# Designing a minibinder against a strand-rich face of a DUF1080 domain

The target is a DUF1080 domain-containing protein from unclassified Paenibacillus; the sequence may be one domain of a longer protein.

Target sequence: MKADSFDSGGYAGIGLDARYQDANNYYNFQYYKLTGQLKIQKKAGGVLTTLSSKNYAWTTGTWYTMKAVVNGSNLEFWVNGNLELTASDSSISSGQIGLNAHRSSAKFDDVVVQ

The site is mostly β-strand. Its middle is nonpolar (target Leu16, Leu99, Phe108, Val111), its rim includes target Trp58 and Trp63, and target Lys43, Arg103 and Lys107 add positive charge. The binder is a 67-residue minibinder whose strands pair with the target's edges.

Starting binder: QEIDVISVNAENLGDISKDKLYKFYEKLKEKLAKNPDISVELDKEDEQIIVLFSGGFIPKSKIDFID

Folding the sequences together gives this model.
């Protein structure tokens, strides 16, 4: 299967955004169901880049704890208390934090921002 | 101003159509409009909904992308 115009795995995903400035500039920490992957991605100047990825077996309908840590250029994606991905990037320095759902039905609960 | 850490409990319920995504956006926007620290954005090009938080503490709430 060929990926479409999205370099996010081409299909539905859920996750977290950090340093969100606008739709063209943010970091993204996402699970993609079709490919069964976790990804750390950035959109910088409208260009989507995958910074880190790995296979991950997420059971649909099961609750998982997702955590994003962004400190300086250090990017970490934690799932159920385990550090699953890291990346280093300096393209985006500030912005808001949020939740992301790409073509997905999902539930989010117990949001914590520190 | 820079937010260092976010965590959430999340349950993936499956893929949805573009039409359902737009319906979820409208429901979320209406439901969350009363919270000045939360905004809801729709990115039609990338077909995603973004729920953005402002401030240091976010009240416990359920944010559901469902029918």
């Amino acid at each position: 299967m060929k990926a479409d115009s999205f370099d996010s795995g081409g299909y539905a995903g859920i996750g977290l955004d950090a340093r969100y400035q606008d739709a063209n500039n943010y970091y993204n920490f996402q699970y993609y169901k079709l490919t069964g992957q976790l990804k750390i991605q950035k959109k910088a100047g409208g260009v989507l880049t995958t910074l880190s990825s790995k296979n991950y077996a997420w059971t649909t309908g099961t609750w998982y704890t997702m955590k994003a840590v962004v400190n300086g250029s250090n990017l970490e994606f934690w799932v159920n208390g385990n550090l699953e991905l890291t990346a280093s990037d300096s393209s985006i320095s500030s912005g808001q934090i949020g939740l992301n759902a790409h073509r997905s039905s999902a539930k989010f609960d117990d949001v914590v921002v520190q | 101003q820079e937010i260092d850490v976010i965590s959430v409990n999340a349950e993936n319920l499956g893929d949805i159509s573009k039409d359902k995504l737009y319906k979820f956006y409208e429901k979320l926007k209406e439901k969350l409009a009363k919270n000045p620290d939360i905004s809801v954005e729709l990115d039609k090009e990338d077909e995603q909904i973004i729920v953005l938080f402002s401030g240091g503490f976010i009240p416990k709430s359920k944010i559901d992308f469902i029918d």

Every structure and every verdict on binding here comes out of modelling, not a laboratory measurement. Each candidate is compared with the reference, the best design so far.

## 1. Positions 41, 47 and 66

The changes are glutamate 41 to tyrosine, glutamate 47 to phenylalanine and isoleucine 66 to tyrosine. In the starting design, Glu41 hydrogen-bonds to target Tyr20, Glu47 pairs its backbone with target Arg103 and forms a salt bridge to it, and Ile66 rests on target Lys107.

Due to these changes, the predicted interaction is severely undermined, and the reference stays. Tyr41 has no steady contact. Phe47 keeps the backbone pairing but not the salt bridge, and Tyr66 still meets Lys107. Losing negative charge beside an arginine probably contributes.

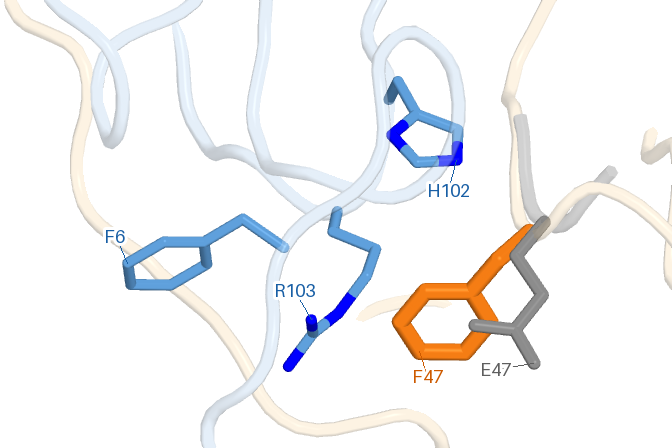
Glutamate 47 to phenylalanine near target Phe6, His102 and Arg103, with the old side chain gray, the new one orange and the target's residues blue. These views use one predicted model apiece and draw its polar contacts as dashes; the text goes by what most predictions agree on, which may be fewer bonds.

## 2. Positions 10 and 48

Alanine 10 changes to glutamate, and glutamine 48 to glutamate. Ala10 sits on a strand against target Trp58, Met66 and Phe108, its backbone paired with target Tyr64. Gln48 hydrogen-bonds to target Tyr26 and Asn100.

With this pair, the binder likely ranks far below the reference, which is kept. Glu10 loses the Tyr64 pairing and turns to target Ile14 and Trp58, while Glu48 keeps only the Asn100 hydrogen bond. A charged side chain probably fits poorly where a small nonpolar one sat.

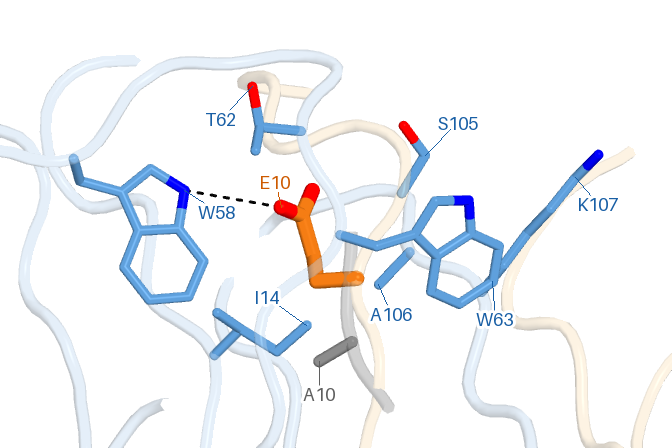
Alanine 10 to glutamate, with target Ile14, Trp58, Thr62, Trp63, Ser105, Ala106 and Lys107.

## 3. Positions 2 and 24

The changes are glutamate 2 to histidine and phenylalanine 24 to serine. Glu2 only grazes the target, near Arg19 and Val70. Phe24, on the first helix, rests against target Ser105.

Our model estimated that this pair diminished binding, so the reference stands. His2 still only brushes Val70, and Ser24 reaches nothing steadily. Serine is probably too small to replace phenylalanine's contact.

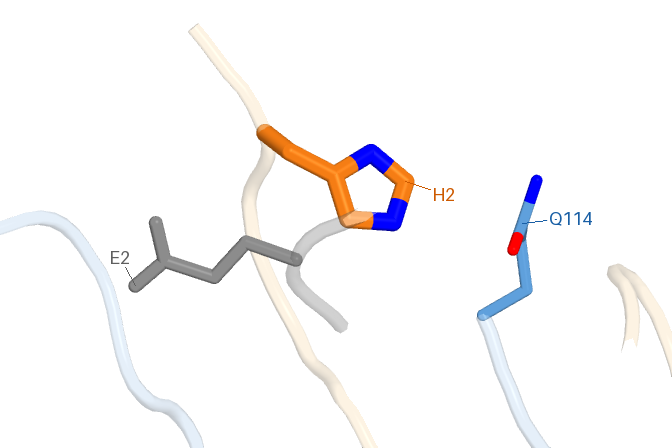
Glutamate 2 to histidine, with target Gln114 and the old binder laid onto the new pose.

## 4. Positions 10 and 45

Alanine 10 again becomes glutamate, now with glutamate 45 to asparagine. Ala10 has the contacts described above; Glu45, in a loop, has no steady one.

The pair is predicted to hurt binding badly, and the reference is unchanged. The binder shifts in its modelled pose. Glu10 now pairs with target Gly61 and hydrogen-bonds to target Thr60, while Asn45 still touches nothing steadily. Glutamate 10 has now appeared in two poor candidates with different partners, which makes its charge and size likelier suspects.

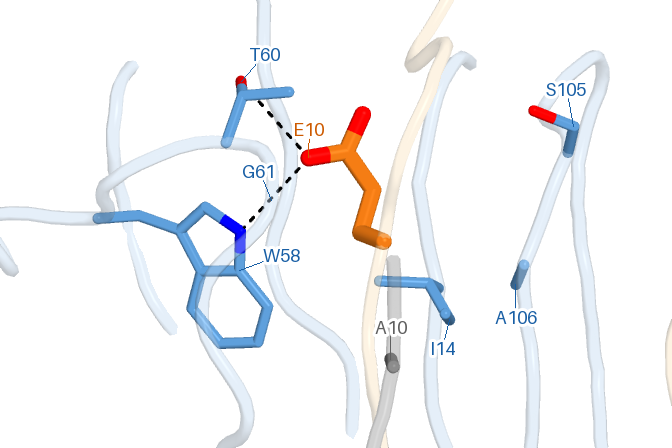
Alanine 10 to glutamate, with target Ile14, Trp58, Thr60, Gly61, Ser105 and Ala106, and the old binder laid onto the new pose.

## 5. Positions 5 and 6

Valine 5 changes to glutamine and isoleucine 6 to valine. Val5 lies over target Lys67 and Val69 and pairs with target Gln114. Ile6 fills a nonpolar pocket lined by target Leu16, Ile97, Val111 and Val113, and pairs with target Ala68.

Benchmarked against the reference, this variant is predicted to rank about equally and is not carried forward. Gln5 gains a side-chain hydrogen bond to Gln114 but leaves Lys67; Val6 retains the pairing, Leu16 and Ile97. Valine is shorter but still nonpolar, which may be why the pocket tolerates it.

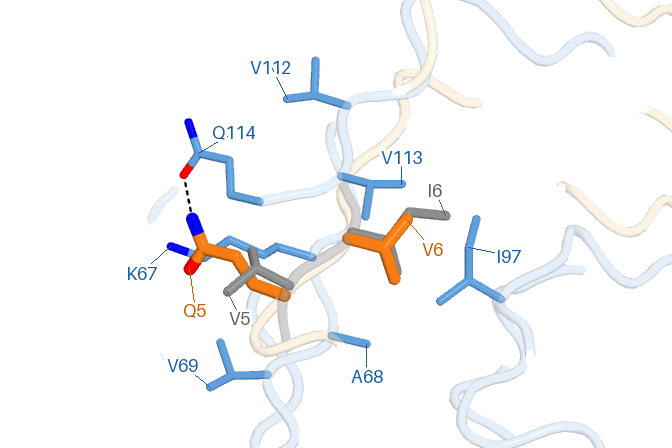
Valine 5 to glutamine and isoleucine 6 to valine, with target Lys67, Ala68, Val69, Ile97, Val112, Val113 and Gln114.

## 6. Positions 13 and 18

The changes are leucine 13 to proline and lysine 18 to aspartate. Leu13 pairs with target Ser105 and lies along target Ala106 and Lys107. Lys18 is only marginally in touch with target Arg103.

Due to these changes, the interaction is predicted to be undermined; the reference remains. Asp18 gains a salt bridge with Arg103, yet Pro13 loses the backbone pairing and Lys107. Proline is generally a poor partner in strand pairing, which may outweigh the new charge contact.

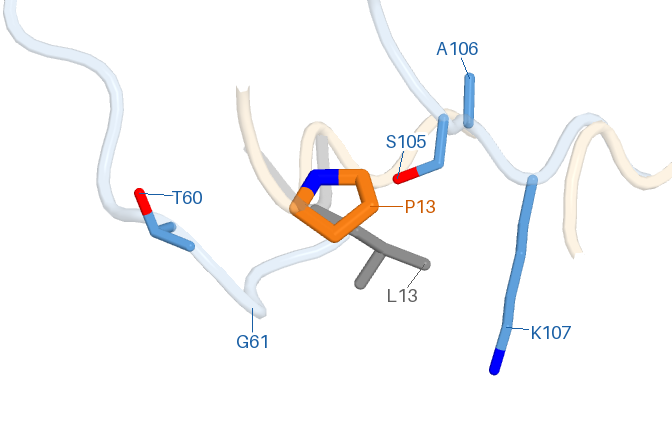
Leucine 13 to proline, with target Thr60, Gly61, Ser105, Ala106 and Lys107.

## 7. Positions 5, 6 and 53

Valine 5 changes to isoleucine, isoleucine 6 to arginine and phenylalanine 53 to methionine. Val5 and Ile6 sit as in candidate 5. Phe53 pairs with target Ile97 and covers target Gly98, Leu99 and Val111.

With these changes, the binder likely ranks far below the reference, which is retained. The pose shifts: Ile5 now lies among target Leu16, Leu99, Phe108 and Val111, and Arg6 sits at target Asp110. Met53 holds its old contacts. Arginine's charge probably cannot be accommodated in the pocket that Ile6 filled.

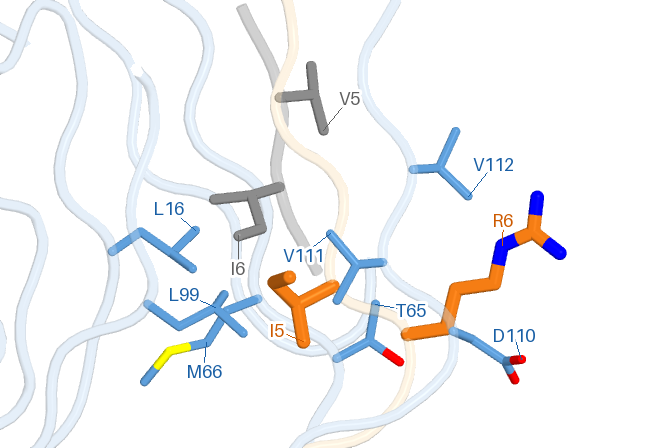
Valine 5 to isoleucine and isoleucine 6 to arginine, with target Leu16, Thr65, Met66, Leu99, Asp110, Val111 and Val112, and the old binder laid onto the new pose.

## 8. Positions 10, 47 and 62

The changes are alanine 10 to leucine, glutamate 47 to arginine and lysine 62 to alanine. Ala10 and Glu47 have the roles already described; Lys62 lies against target Asp109.

Our model estimated that this set strongly diminished binding, and the reference stays. Leu10 touches target Ile14 and Trp58 but loses the Tyr64 pairing, Arg47 puts like charge beside target Arg103, and Ala62 hardly reaches Asp109. Repulsion between the arginines is a likely contributor, though the changes cannot be separated.

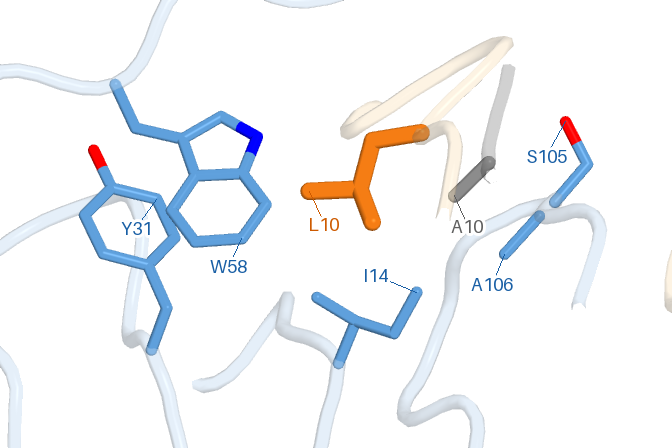
Alanine 10 to leucine, with target Ile14, Tyr31, Trp58, Ser105 and Ala106, and the old binder laid onto the new pose.

## 9. Positions 11 and 60

Glutamate 11 changes to methionine and lysine 60 to alanine. Glu11 sits by target Gly61, hydrogen-bonds to target Trp63 and pairs with target Lys107. Lys60, in a loop, comes only marginally near target Asp110.

This pair is predicted to help binding, and the candidate becomes the new reference. Met11 gives up the hydrogen bond but keeps the pairing, and its side chain now covers target Thr62 and Lys107 as well as Gly61 and Trp63. Ala60 has no steady contact. A nonpolar side chain probably suits the tryptophan surface.

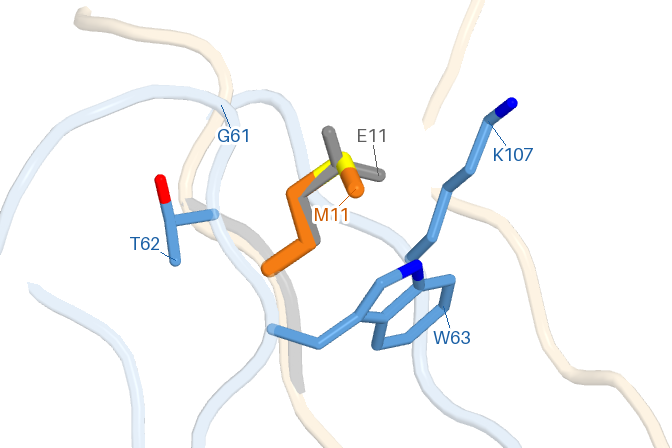
Glutamate 11 to methionine, with target Gly61, Thr62, Trp63 and Lys107.

## 10. Positions 8, 41 and 61

The changes are valine 8 to arginine, glutamate 41 to methionine and serine 61 to asparagine. Val8 pairs with target Met66 and sits on target Leu99, Phe108 and Val111. Glu41 hydrogen-bonds to target Tyr20, and Ser61 pairs with target Asp110.

Benchmarked against the reference, this variant is predicted to rank far lower, so it is dropped. Arg8 leaves the nonpolar patch for target Asp109, Met41 finds no steady contact, and Asn61 loses its pairing. A charged residue in the nonpolar center is a probable cause among several.

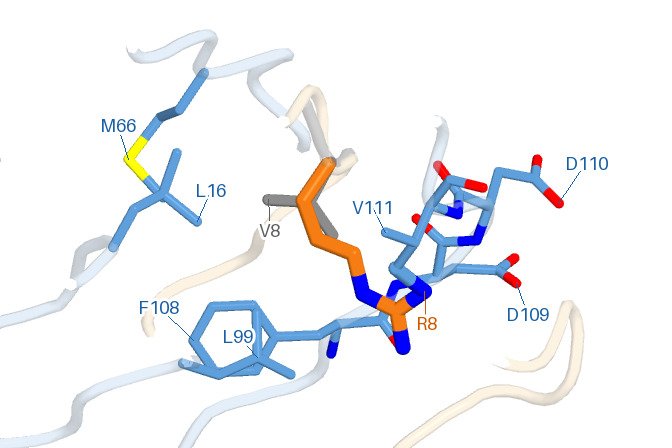
Valine 8 to arginine, with target Leu16, Met66, Leu99, Phe108, Asp109, Asp110 and Val111.

## 11. Positions 21, 46 and 63

Leucine 21 changes to aspartate, aspartate 46 to tyrosine and isoleucine 63 to leucine. Leu21 lies on target Arg103. Asp46 forms a salt bridge with target Lys43, and its backbone hydrogen-bonds to target His102. Ile63 touches target Leu99 and pairs with target Phe108.

Due to these changes, the interaction is predicted to be severely undermined; the reference holds. Asp21 still meets Arg103, Tyr46 loses its contacts, and Leu63 loses the Phe108 pairing. That lost pairing may matter, but the contacts do not show which change is responsible.

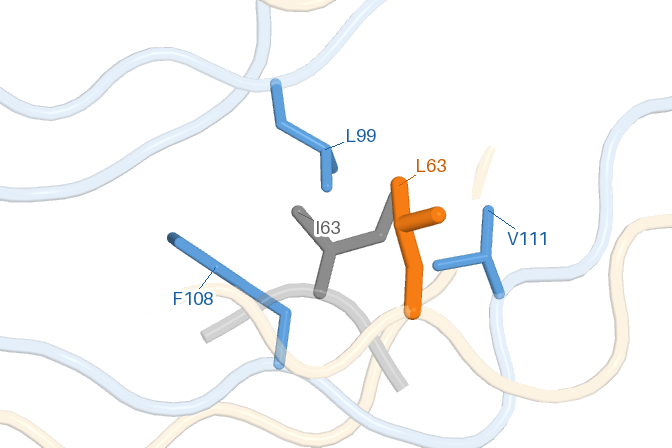
Isoleucine 63 to leucine, with target Leu99, Phe108 and Val111.

## 12. Positions 3, 4 and 53

The changes are isoleucine 3 to leucine, aspartate 4 to glutamate and phenylalanine 53 to tyrosine. Ile3 touches target Asn71. Asp4 pairs with target Val70 and touches target Ile97, where Phe53 also pairs.

With these changes, the binder likely ranks alongside the reference, which is not replaced. Leu3 still meets Asn71, Glu4 keeps its pairing but not the Ile97 contact, and Tyr53 retains every contact of Phe53. Each swap is mild, and tyrosine preserves the aromatic ring.

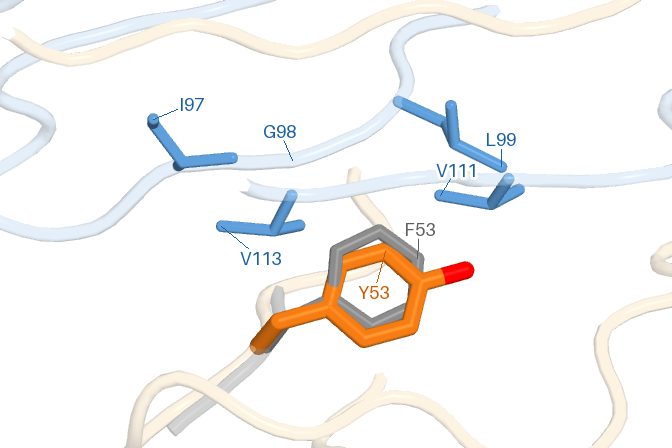
Phenylalanine 53 to tyrosine, with target Ile97, Gly98, Leu99, Val111 and Val113.

## 13. Positions 14 and 24

Glycine 14 changes to leucine and phenylalanine 24 to methionine. Gly14 pairs with target Ser105, and Phe24 rests on the same residue.

Our model estimated that this pair did not appreciably change binding; the reference stays. Leu14 keeps the pairing and adds another backbone hydrogen bond to Ser105, and Met24 still touches it. Unlike serine in candidate 3, methionine is probably large enough to hold that helix contact.

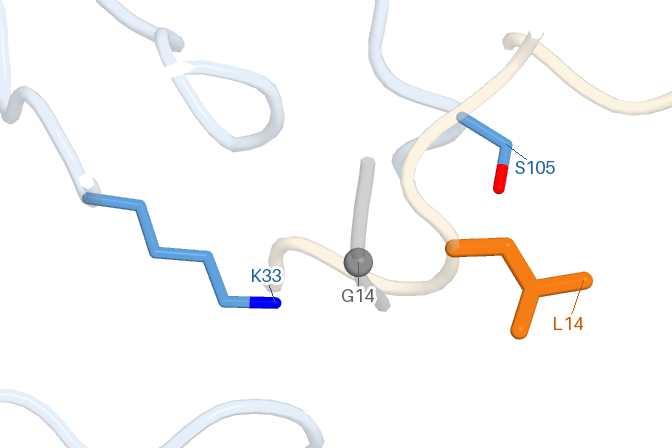
Glycine 14 to leucine, with target Lys33 and Ser105.

## 14. Positions 4 and 16

The changes are aspartate 4 to tryptophan and isoleucine 16 to glutamate. Asp4 has the contacts given in candidate 12. Ile16 bonds through its backbone to target Arg103 and lies against it, Ser104 and Ser105.

The pair is predicted to hurt binding badly, leaving the reference in place. Trp4 keeps its pairing and adds target Val113, while Glu16 keeps its backbone bonds and hydrogen-bonds to Ser105 but no longer lies on Arg103. Meanwhile binder Ile6 loses target Val111 and Val113, perhaps because bulky Trp4 crowds it.

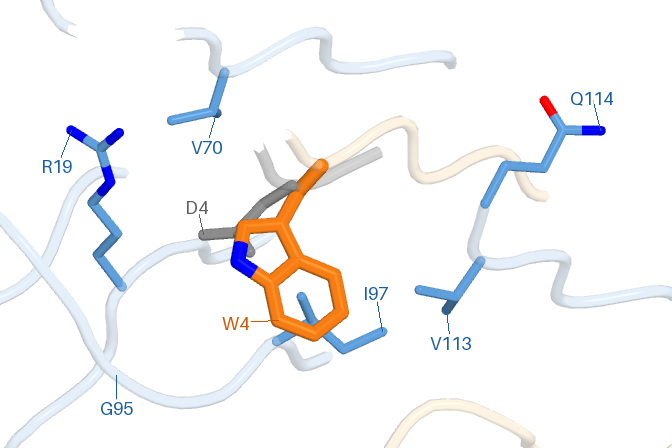
Aspartate 4 to tryptophan, with target Arg19, Val70, Gly95, Ile97, Val113 and Gln114.

## 15. Positions 8, 14 and 46

Valine 8 changes to alanine, glycine 14 to glutamate and aspartate 46 to glycine. Their previous contacts are the nonpolar center for Val8, the Ser105 pairing for Gly14 and the Lys43 salt bridge for Asp46.

Benchmarked against the reference, this variant is predicted to rank about equally, and it is not adopted. Ala8 keeps the target Met66 pairing and Val111 but loses Leu99 and Phe108. Glu14 still pairs, and Gly46 drops the salt bridge. That bridge is perhaps not essential to the prediction.

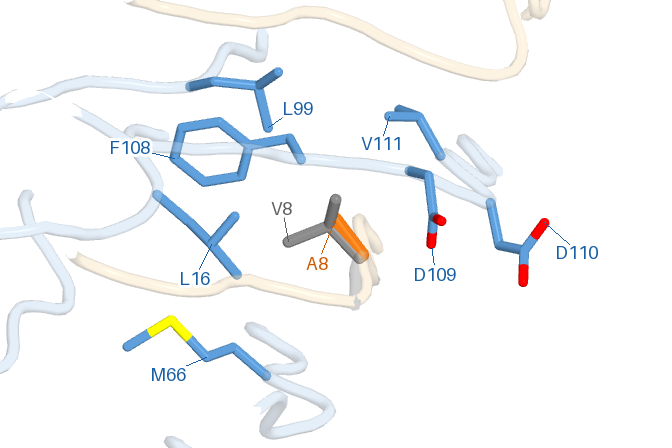
Valine 8 to alanine, with target Leu16, Met66, Leu99, Phe108, Asp109, Asp110 and Val111.

## 16. Positions 8, 18 and 66

The changes are valine 8 to phenylalanine, lysine 18 to methionine and isoleucine 66 to valine. Val8 again starts in the nonpolar center, Lys18 near target Arg103 and Ile66 on target Lys107.

Due to these changes, the interaction is predicted to be undermined, and the reference survives. Phe8 gains contact with target Gly15, Leu16 and Met66, Met18 settles on Arg103, and Val66 still meets Lys107. Elsewhere, the Glu41 hydrogen bond and Ser61 pairing disappear. Phenylalanine may be too large here, despite its added contacts.

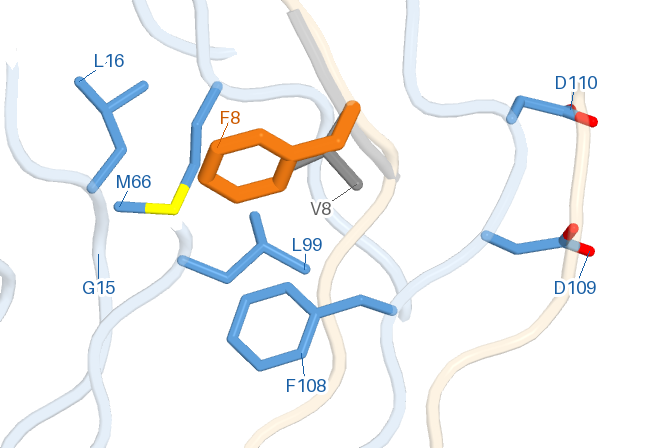
Valine 8 to phenylalanine, with target Gly15, Leu16, Met66, Leu99, Phe108, Asp109 and Asp110.

## 17. Positions 46 and 57

Aspartate 46 changes to glutamate and phenylalanine 57 to lysine. Asp46 bridges to target Lys43 and bonds through its backbone to target His102; Phe57 has no steady contact.

With this pair, the binder likely ranks alongside the reference, which stays. Glu46 reproduces both interactions, as its matching charge would suggest, and Lys57 remains without contact.

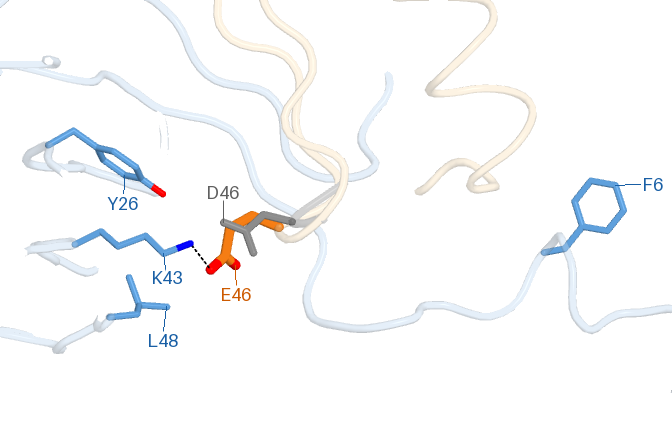
Aspartate 46 to glutamate, with target Phe6, Tyr26, Lys43 and Leu48.

## 18. Positions 7, 12 and 16

The changes are serine 7 to threonine, asparagine 12 to leucine and isoleucine 16 to valine. Ser7 pairs with target Val112 and touches Lys67. Asn12 pairs with target Gly61, and Ile16 has the contacts given in candidate 14.

Our model estimated that this set boosted binding, so it becomes the new reference. Thr7 and Val16 preserve the old contacts. Leu12 keeps its pairing and now covers target Ala12, Ile14, Tyr31, Lys33, Trp58 and Thr60. Replacing a polar side chain with a nonpolar one beside these aromatics is the likeliest reason, though it was not tested alone.

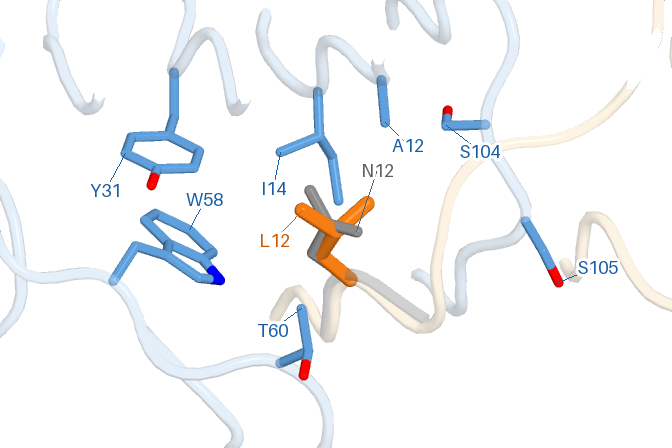
Asparagine 12 to leucine, with target Ala12, Ile14, Tyr31, Trp58, Thr60, Ser104 and Ser105.

## 19. Positions 5, 8 and 15

Valine 5 changes to isoleucine, valine 8 to alanine and aspartate 15 to glutamate. Val5 and Val8 hold their usual places; Asp15 now touches target Tyr11, forms a salt bridge with target Lys33 and hydrogen-bonds through its side chain to the backbone of target Ala12.

The set is predicted to be roughly neutral for binding, and the reference remains. Ile5 keeps Val5's contacts, Ala8 again gives up target Leu99 and Phe108, and Glu15 touches Tyr11 and Ala12 without the salt bridge. The contacts alone do not explain why these losses cost so little.

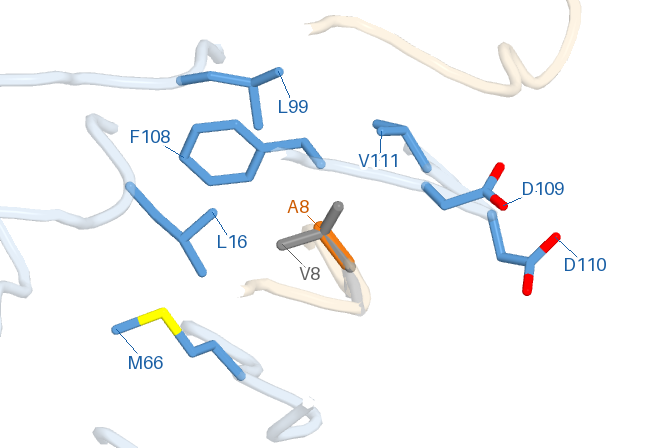
Valine 8 to alanine, with target Leu16, Met66, Leu99, Phe108, Asp109, Asp110 and Val111.

## The best design

The overall best is candidate 18, predicted to bind better than the starting design. It carries Thr7, Met11, Leu12, Val16 and Ala60.

Final binder: QEIDVITVNAMLLGDVSKDKLYKFYEKLKEKLAKNPDISVELDKEDEQIIVLFSGGFIPASKIDFID

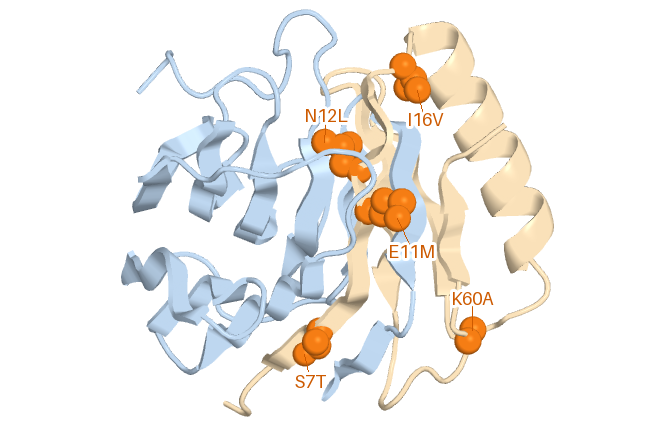
The whole final complex, with the target pale blue, the binder pale orange and the side chains that differ from the start shown as orange spheres.

## What this target wants from a binder

The predictions favor a first strand, binder residues 4 to 15, that keeps its backbone pairing and matches each side chain to its surroundings. Position 6 wants a nonpolar side chain: valine is tolerated, while arginine appears in a far weaker candidate. Position 8 suits a small nonpolar residue. Valine and alanine are predicted to perform similarly, whereas candidates with phenylalanine or arginine fall behind. At position 10, keep alanine, since every candidate with glutamate or leucine there ranks far lower.

Positions 11 and 12 favor nonpolar side chains, methionine beside target Trp63 and leucine beside target Trp58 and Tyr31. Both arrived with other changes, so their individual credit is unproven. Avoid proline at position 13, with the same caution.

On the other strands, keep glutamate at 47 facing target Arg103, because candidates with phenylalanine or arginine there do much worse. Position 53 accepts phenylalanine or tyrosine. Keeping isoleucine at 63 is prudent, but its replacement was never isolated. On the first helix, position 24 appears to need a side chain large enough to reach target Ser105. Position 46 is more forgiving: glutamate and even glycine are tolerated, so the salt bridge to target Lys43 looks optional.

Above all, the predictions favor nonpolar side chains over the nonpolar center and the tryptophans, negative charge near target Arg103, and no bulk or charge where a small residue already fits.